Editing a minibinder against an HTH hxlR-type protein

The target is an HTH hxlR-type domain-containing protein from Pseudomonadota.

Target sequence: MSTYGQFCPIAKTSEILGERWTNLVIRELGAGSETFNDLRRGMPLIPPSTLSARLKSLEHAGVVSRIEVGRGVRYRLTEAGRELKPIIVQMGIWGHRWARSNLTPDELDPSMLMWDIHRTMNVDYFGDGRTTIYVEFSDFTAKSRRWWLVVESGEVDVCMKDPGHDIDMSITTDIRTLTGVWMGDTALGQALRDYRIRLSGSGRLKRDIATWLGRNYFADIPPAKGAGNK

Starting binder sequence: SRRRFKTKALREMERLLRRARRRIESLGSRGFRREYDELLSEFQRLAANPKVSITDITYLRAMLQLFLQELRAERRRRR

A model of the two together, with the target as the first chain:
């Protein structure tokens, strides 16, 4: 671990948080991810060796604890790590105001979007039983095209293979439209009226989609005047 | 409008706080109760402040949503 050679507390914090991916690891742990595989689903482009190195560095710094549970390993924020959650949230607020611009093709990723949606869905809406929501991205082929959200017992699973359940509702859309709605850049009502998001199935689920789908936590933050990250 | 946004957001955060309280009661953890009390106190100050900004509202709502995700993860661990 490199050092800035300073006693300044910002410099000390930067020695911990200044490596690529580190803030996103803390974001994932703060949102309830615990396993190596869940962390990778929240950071699809992270190399596995890099994730391992970041977790070791955070453990050494006292930000993360590694816990053996049964046959597996779980990662959790320590008390010190939990105090970083407000800091990461403020980074998101600043970033949504100043550091965003047009969504790039690399950022339009169904796996990342579905991972985020499954975590922000309002599971309390669904009650008991199982609800299966099929999502199709018409602008993708093969493995990125078809997704299933299975809501059961207060949990949401994201499936890329047909789970074999009856479909309660289907959403057909393109990646740019659904990402824009989730990020707050596109009004859901307008996307529905323009048929850029098409719904079929349960009338109740269709009527209440704005209630249960969820949104990016920062979606209501407008861009700062003059902001442009070219 | 800003007033309509604030009223809608306050109602949303009240619902999030009620959900969190119920989940903490079922879990019984002192650590989660302490964090809940801090978030509730912040909400009360925010609700009483007529000059609260969109960023202040978004910050607290995000913290509440993250807290609920942690409570959900803890319940999953105990199952």
């Amino acid at each position: 671990m490199s050092t800035y050679g300073q006693f300044c507390p910002i410099a000390k914090t930067s020695e911990i948080l200044g490596e690529r991916w580190t803030n996103l690891v803390i974001r994932e742990l703060g949102a309830g991810s615990e396993t190596f595989n869940d962390l990778r689903r929240g950071m699809p482009l992270i190399p596995p060796s890099t994730l391992s190195a970041r977790l070791k560095s955070l453990e050494h710094a006292g930000v993360v604890s590694r816990i053996e549970v049964g046959r597996g390993v779980r990662y959790r924020l320590t008390e010190a790590g939990r105090e970083l959650k407000p800091i990461i949230v403020q980074m998101g607020i600043w970033g949504h105001r100043w550091a965003r611009s047009n969504l790039t093709p690399d950022e339009l990723d169904p796996s990342m979007l579905m991972w985020d949606i499954h975590r922000t869905m309002n599971v309390d809406y669904f009650g008991d039983g199982r609800t299966t929501i099929y999502v199709e991205f018409s602008d993708f082929t093969a493995k990125s095209r078809r997704w299933w959200l299975v809501v059961e017992s207060g949990e949401v699973d994201v499936c890329m293979k047909d789970p074999g359940h009856d479909i309660d509702m289907s959403i057909t859309t393109d990646i740019r439209t659904l990402t824009g709605v989730w990020m707050g850049d596109t009004a859901l009502g307008q996307a529905l009226r323009d048929y850029r998001i098409r719904l079929s199935g349960s009338g109740r689920l269709k009527r209440d989609i704005a209630t249960w789908l969820g949104r990016n936590y920062f979606a209501d933050i407008p861009p700062a005047k003059g902001a442009g990250n070219k | 409008s800003r007033r309509r946004f604030k009223t809608k957001a306050l109602r949303e955060m009240e619902r999030l706080l009620r959900r969190a309280r119920r989940r903490i009661e079922s879990l019984g953890s002192r650590g989660f109760r302490r964090e809940y009390d801090e978030l509730l106190s912040e909400f009360q100050r925010l609700a009483a402040n007529p000059k609260v900004s969109i960023t202040d509202i978004t910050y607290l709502r995000a913290m509440l949503q993250l807290f609920l995700q942690e409570l959900r993860a803890e319940r999953r661990r105990r199952r």

All structures and binding outcomes here are computed predictions, not measurements.

Problem 1. The starting design is the first incumbent, or best design so far. On its third helix, T58 touches target F218 and I221, and M63 touches target K85, P86 and V89. Does the T58M, M63Q variant retain, exceed or fall short of its predicted binding?

Solution. It falls far short. M58 loses target F218, and Q63 loses target K85. A longer side chain at 58 and a polar one at 63 may both fit this largely nonpolar surface poorly.

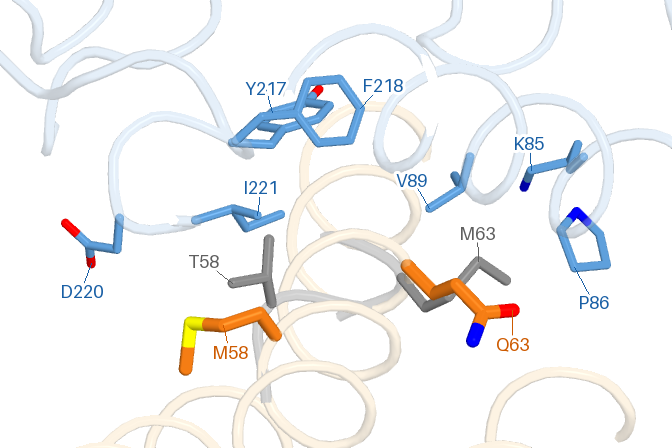
T58M and M63Q near target K85, P86, V89, F218 and I221, with old side chains gray, new ones orange and target residues blue. The close-ups each come from a single predicted structure, whose polar contacts are dashed; the text follows the consensus of the predictions, so the two can differ.

Problem 2. Binder R19, on helix 1, hydrogen-bonds to target N122 and forms a salt bridge with D124. A62, on helix 3, touches target Y217. How do R19K and A62T affect predicted recognition?

Solution. Recognition looks essentially the same, so the incumbent stays. Lysine keeps the salt bridge without the hydrogen bond, suggesting that charge suffices here. Threonine adds target V89 and seems small enough to fit.

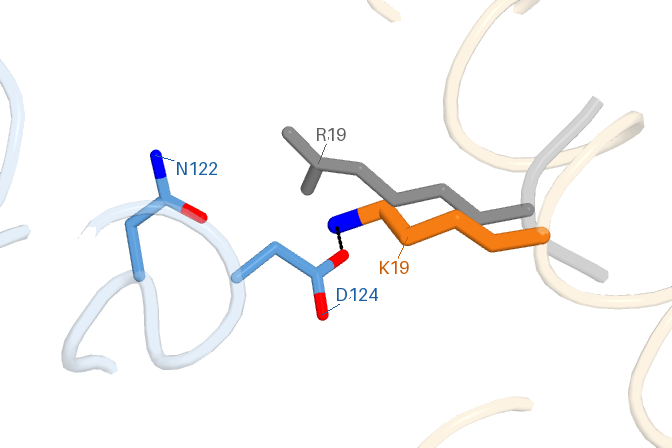
R19K beside target N122 and D124.

Problem 3. Binder F5, on helix 1, rests against target D220, while E70, on helix 3, pairs with target R82 and K85. Is the F5L, E70L variant a predicted improvement?

Solution. No, a step backward. L5 has no stable partner, and L70 only grazes target G30, A31, G32 and K85. Removing an acid from between two basic residues is a likely cost.

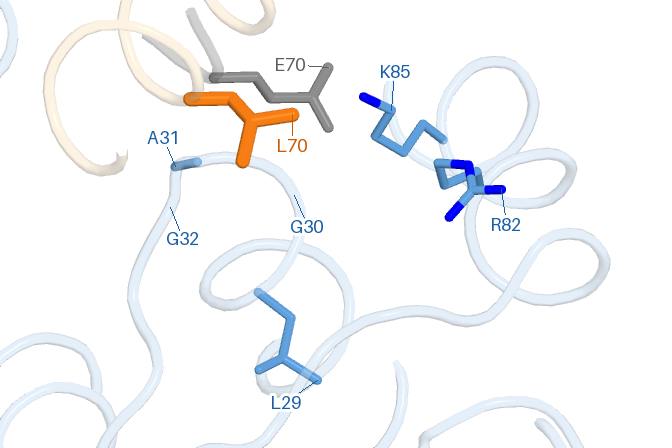
E70L with target G30, A31, G32, R82 and K85.

Problem 4. Binder A62 meets target Y217. Further along helix 3, Q69 touches target A31 and R119, hydrogen-bonding to the R119 backbone and to Y217. Do A62L and Q69R favour binding or disfavour it?

Solution. They strongly disfavour it in the prediction. L62 adds target V89 and F218, but binder T58 loses F218, and R69 lacks the bond to target Y217. Leucine may crowd its neighbours, while arginine brings positive charge beside target R119.

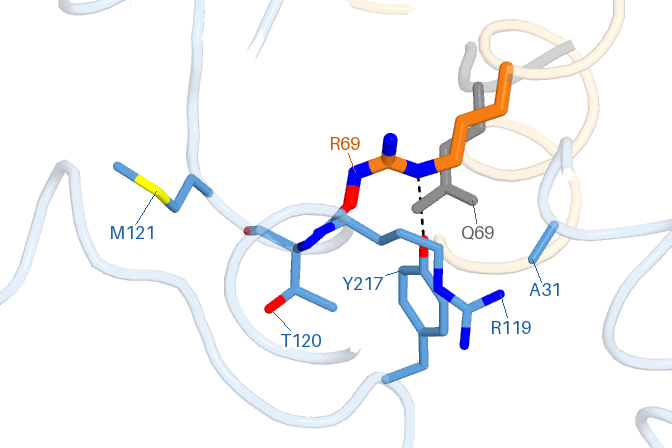
Q69R with target A31, R119 and Y217.

Problem 5. Binder Y59, on helix 3, lies across target P86, V89, Q90 and I93, and R19 engages target N122 and D124. Is R19K with Y59F predicted to be affinity-enhancing, affinity-reducing or neutral?

Solution. Neutral, and neither edit is kept. F59 covers the same residues and K19 still pairs with target D124. The tyrosine hydroxyl appears dispensable.

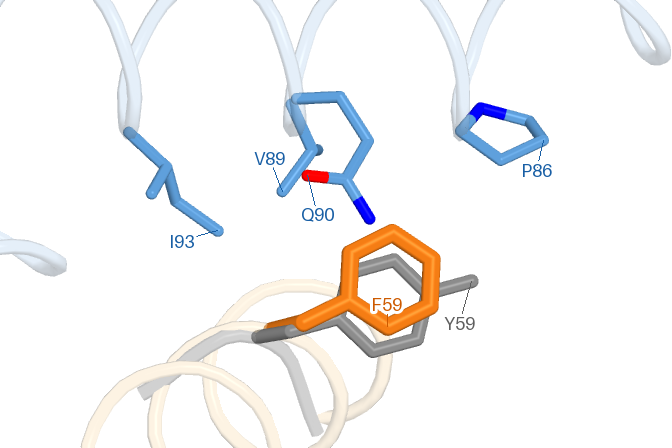
Y59F against target P86, V89, Q90 and I93.

Problem 6. Binder T58 touches target F218 and I221, and R72, late in helix 3, forms a salt bridge with target E155. What verdict would you give T58M with R72H?

Solution. Unfavourable; predicted binding goes down. H72 touches target E155 without the salt bridge. As in trial 1, M58 loses target F218 and binder A62 loses target Y217, hinting that methionine disturbs the local fit.

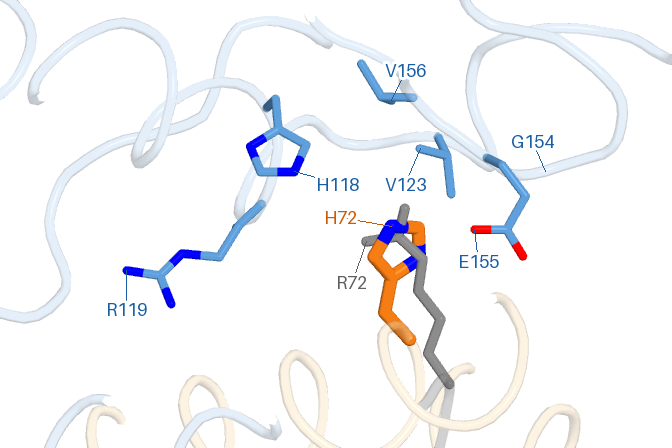
R72H near target H118, R119 and E155.

Problem 7. Binder F5 touches target D220, and Y59 covers the target helix around V89. Does the F5K, Y59F variant retain, exceed or fall short of the incumbent's predicted binding?

Solution. It retains it, and the incumbent stays. F59 preserves the ring's contacts, while K5 finds no lasting partner. F5 seems inessential, although a new salt bridge from binder E12 to target R215 may compensate.

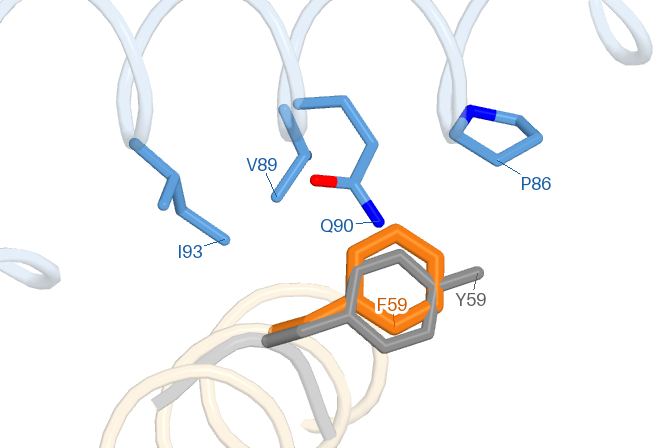
Y59F beside target P86, V89, Q90 and I93.

Problem 8. Midway along helix 3, binder Q65 touches target Y217, and L66 touches target A31 and Y217. What do Q65F and L66F do to predicted recognition?

Solution. Recognition suffers. Both rings keep those partners and F66 adds target R27, G30 and V89, but binder A62 loses target Y217. The added bulk may keep the helix from seating well.

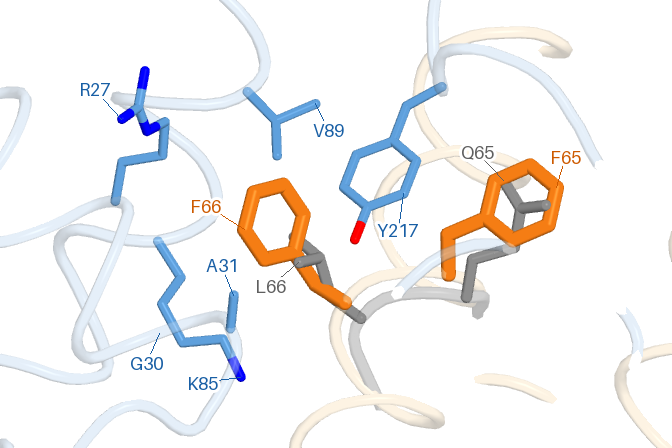
Q65F and L66F among target R27, G30, A31, V89 and Y217.

Problem 9. Binder T55, early in helix 3, touches target I93 and I221, while Y59 lies over target P86, V89, Q90 and I93. Is T55E with Y59F predicted to improve on the incumbent?

Solution. Yes, an improvement, and both edits carry forward. E55 keeps the old contacts and adds a salt bridge to target R97, while F59 has the same partners as tyrosine. Since earlier Y59F variants come out neutral, the new charge pair is the likelier cause, though T55E is not tested alone.

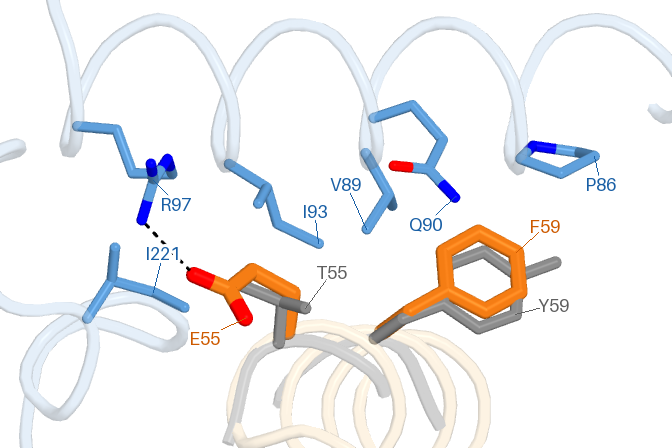
T55E and Y59F with target P86, V89, I93, R97 and I221.

Problem 10. In the new incumbent, F5 still meets target D220 and A62 target Y217. Do F5Y and A62N favour or disfavour predicted binding?

Solution. They disfavour it. Y5 hydrogen-bonds to target D220, and N62 bonds to the backbone of target Y217 while reaching V89 and F218. However, binder L66 loses target Y217. The new bonds may not repay the cost of squeezing an amide into nonpolar surroundings.

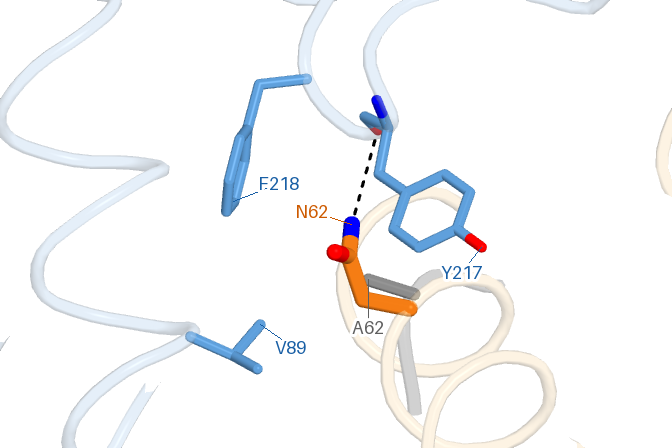
A62N among target V89, Y217 and F218.

Problem 11. Binder E55 pairs with target R97 and touches I93 and I221, while T58 now touches target I93, F218 and I221. How would you classify the predicted effect of E55P with T58V on affinity: enhancing, reducing or neutral?

Solution. Neutral, so neither is adopted. P55 keeps only target I221, and V58 keeps target F218 and I221. The contacts do not explain why losing the salt bridge is tolerated. Proline often suits a helix's first turn, and valine may offset the loss.

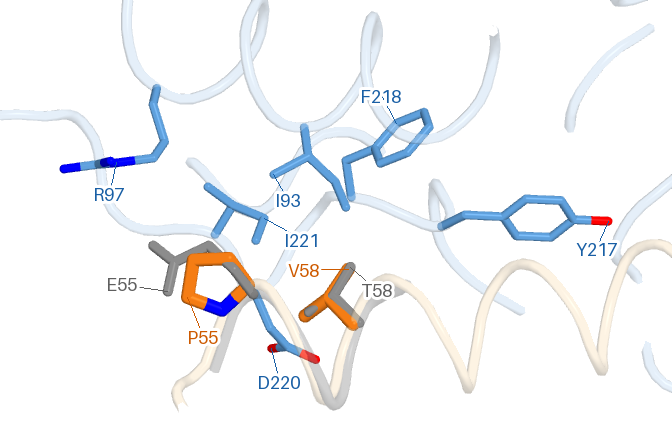
E55P and T58V near target I93, R97, F218 and I221.

Problem 12. Binder Q65 touches target Y217, and R77, near the end of helix 3, pairs with target E34 while lying against target R76. What is your verdict on Q65D with R77E?

Solution. Very unfavourable; predicted binding drops sharply. D65 keeps its contact, and E77 pairs with target R74 but sits near the target's acidic E34 and D38. Binder E55 also loses target I93 and R97. Repulsion at 77 and an acid against a ring at 65 could both contribute.

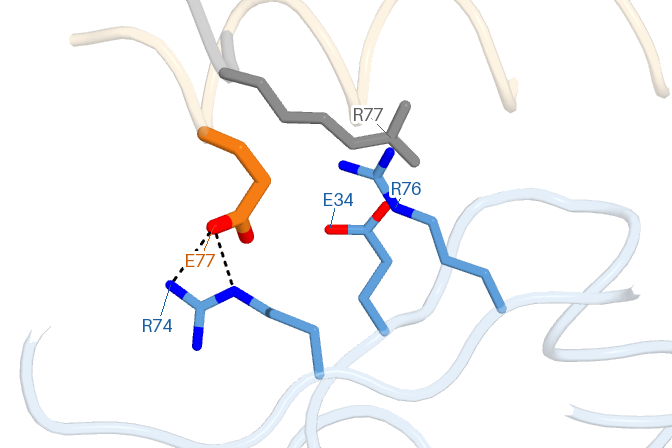
R77E with target E34, R74 and R76.

Problem 13. On helix 3, binder R61 forms a salt bridge with target D220, and M63 spans target K85, P86 and V89. Does the R61T, M63W variant match, exceed or fall short of the incumbent's predicted binding?

Solution. It falls short. T61 makes no consistent contact, and W63 keeps only target P86. Threonine cannot replace the charge, and rigid tryptophan probably follows this surface less well than flexible methionine.

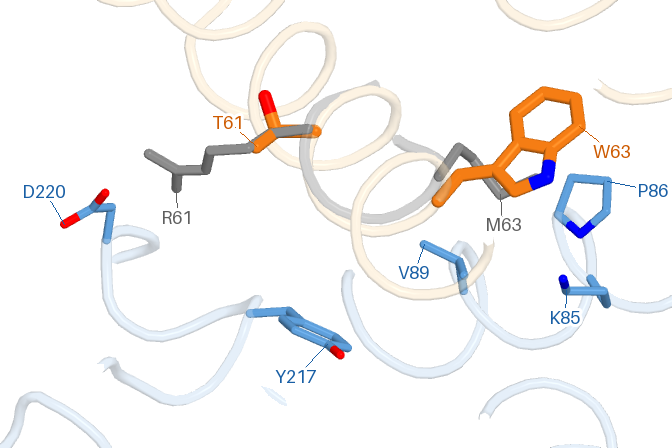
R61T and M63W near target K85, P86, V89 and D220.

Problem 14. Binder T58 touches target I93, F218 and I221, while Q69 touches target A31 and hydrogen-bonds to the R119 backbone. How do T58V and Q69L change predicted recognition?

Solution. Recognition improves, and both edits enter the incumbent. V58 sits against target F218 and I221, and L69 against target A31 and R119. Binder R75 replaces R79 in bonding to the backbone of target S153. Nonpolar side chains of similar size are probably easier to bury here, though neither edit is tested alone.

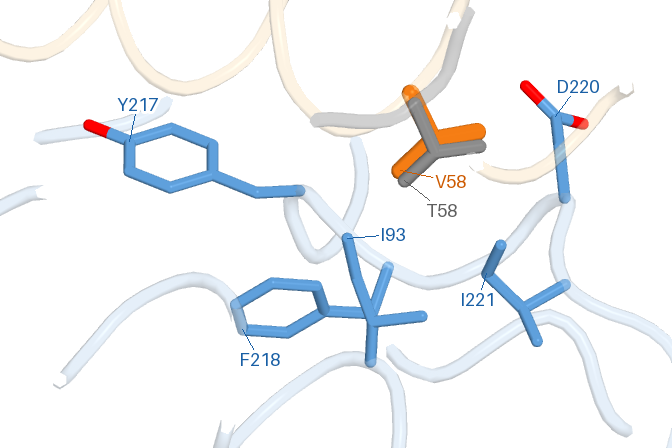
T58V beside target I93, F218 and I221.

Problem 15. Binder R33 and D37, on helix 2, have no regular partners on the target. Is R33Q with D37N a predicted improvement?

Solution. No, roughly equal, and the incumbent stays. Neither amide engages the target, which probably explains the indifference.

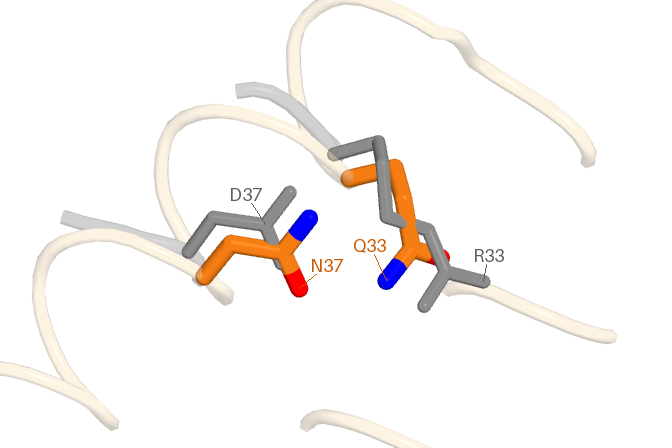
R33Q and D37N, with no target residue near enough to draw.

Problem 16. Binder M63 touches target K85, P86 and V89, and L66 touches target A31 and Y217. Do M63Q and L66P favour or disfavour predicted binding?

Solution. They disfavour it. Q63 again loses target K85. P66 keeps its partners, but binder R72 and R75 lose their bonds to target E155 and S153. A mid-helix proline may bend the segment that follows.

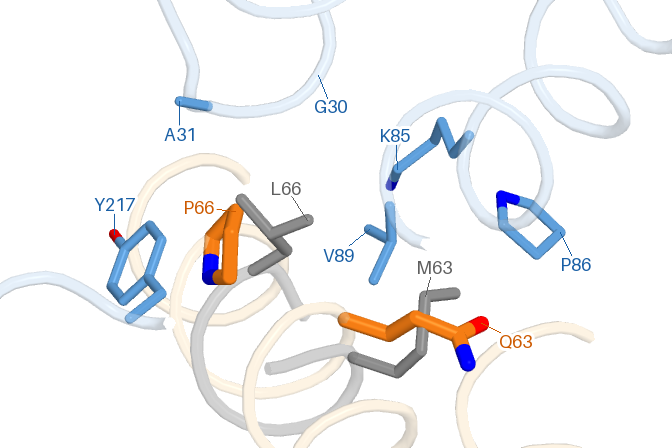
M63Q and L66P with target A31, K85, P86, V89 and Y217.

Problem 17. Binder E55 pairs with target R97 and touches I93 and I221, while R61 pairs with target D220. Is E55K with R61H expected to be affinity-enhancing, affinity-reducing or neutral?

Solution. Strongly affinity-reducing, as modelled. K55 keeps only target I93, and H61 has no settled contact. Losing both salt bridges is the likely cause, perhaps worsened by repulsion between lysine and target R97.

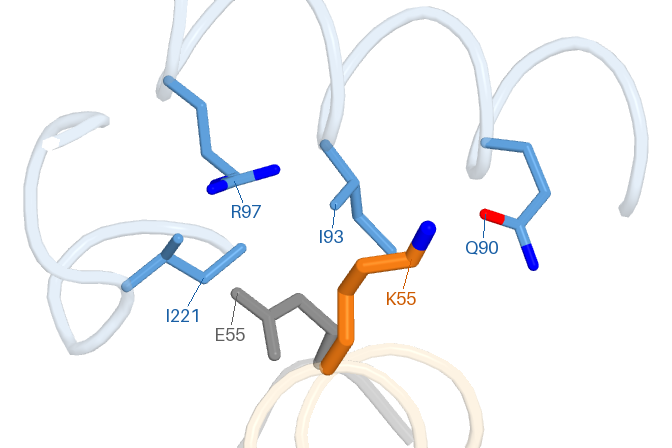
E55K near target Q90, I93, R97 and I221.

The best design overall comes from trial 14. It carries T55E, T58V, Y59F and Q69L, has a confidently modelled interface, and is predicted to bind better than the start.

Final binder sequence: SRRRFKTKALREMERLLRRARRRIESLGSRGFRREYDELLSEFQRLAANPKVSIEDIVFLRAMLQLFLLELRAERRRRR

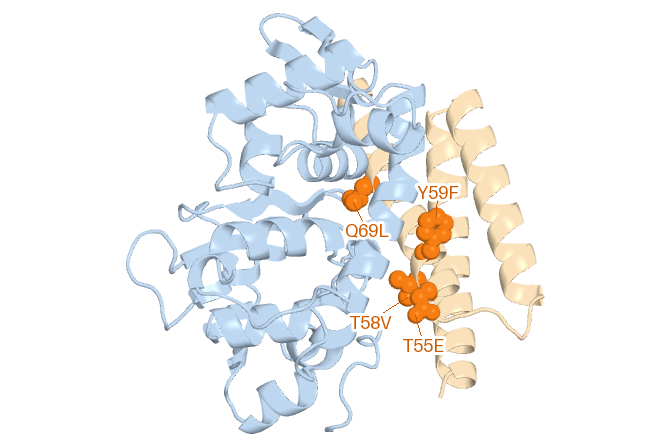
The final complex, with the target pale blue, the binder pale orange and side chains that differ from the start as orange spheres.

The predictions favour a binder whose third helix presents a nonpolar face of moderate bulk: valine at 58, an aromatic ring at 59, a small residue at 62, methionine at 63, and leucines at 66 and 69. Around that face they favour complementary charges, with binder E55 meeting target R97, R61 meeting target D220, E70 meeting target R82 and K85, R72 meeting target E155, and R77 meeting target E34. Arginine or lysine at binder position 19 serves target D124, and proline at 55 is tolerated alongside V58.

Because the edits come in pairs, individual preferences remain inferences. The designs predicted to bind worse enlarge central residues, put amides at 62 or 63, place proline mid-helix, or remove or reverse the surrounding charges. Extra contacts alone do not ensure better predicted binding.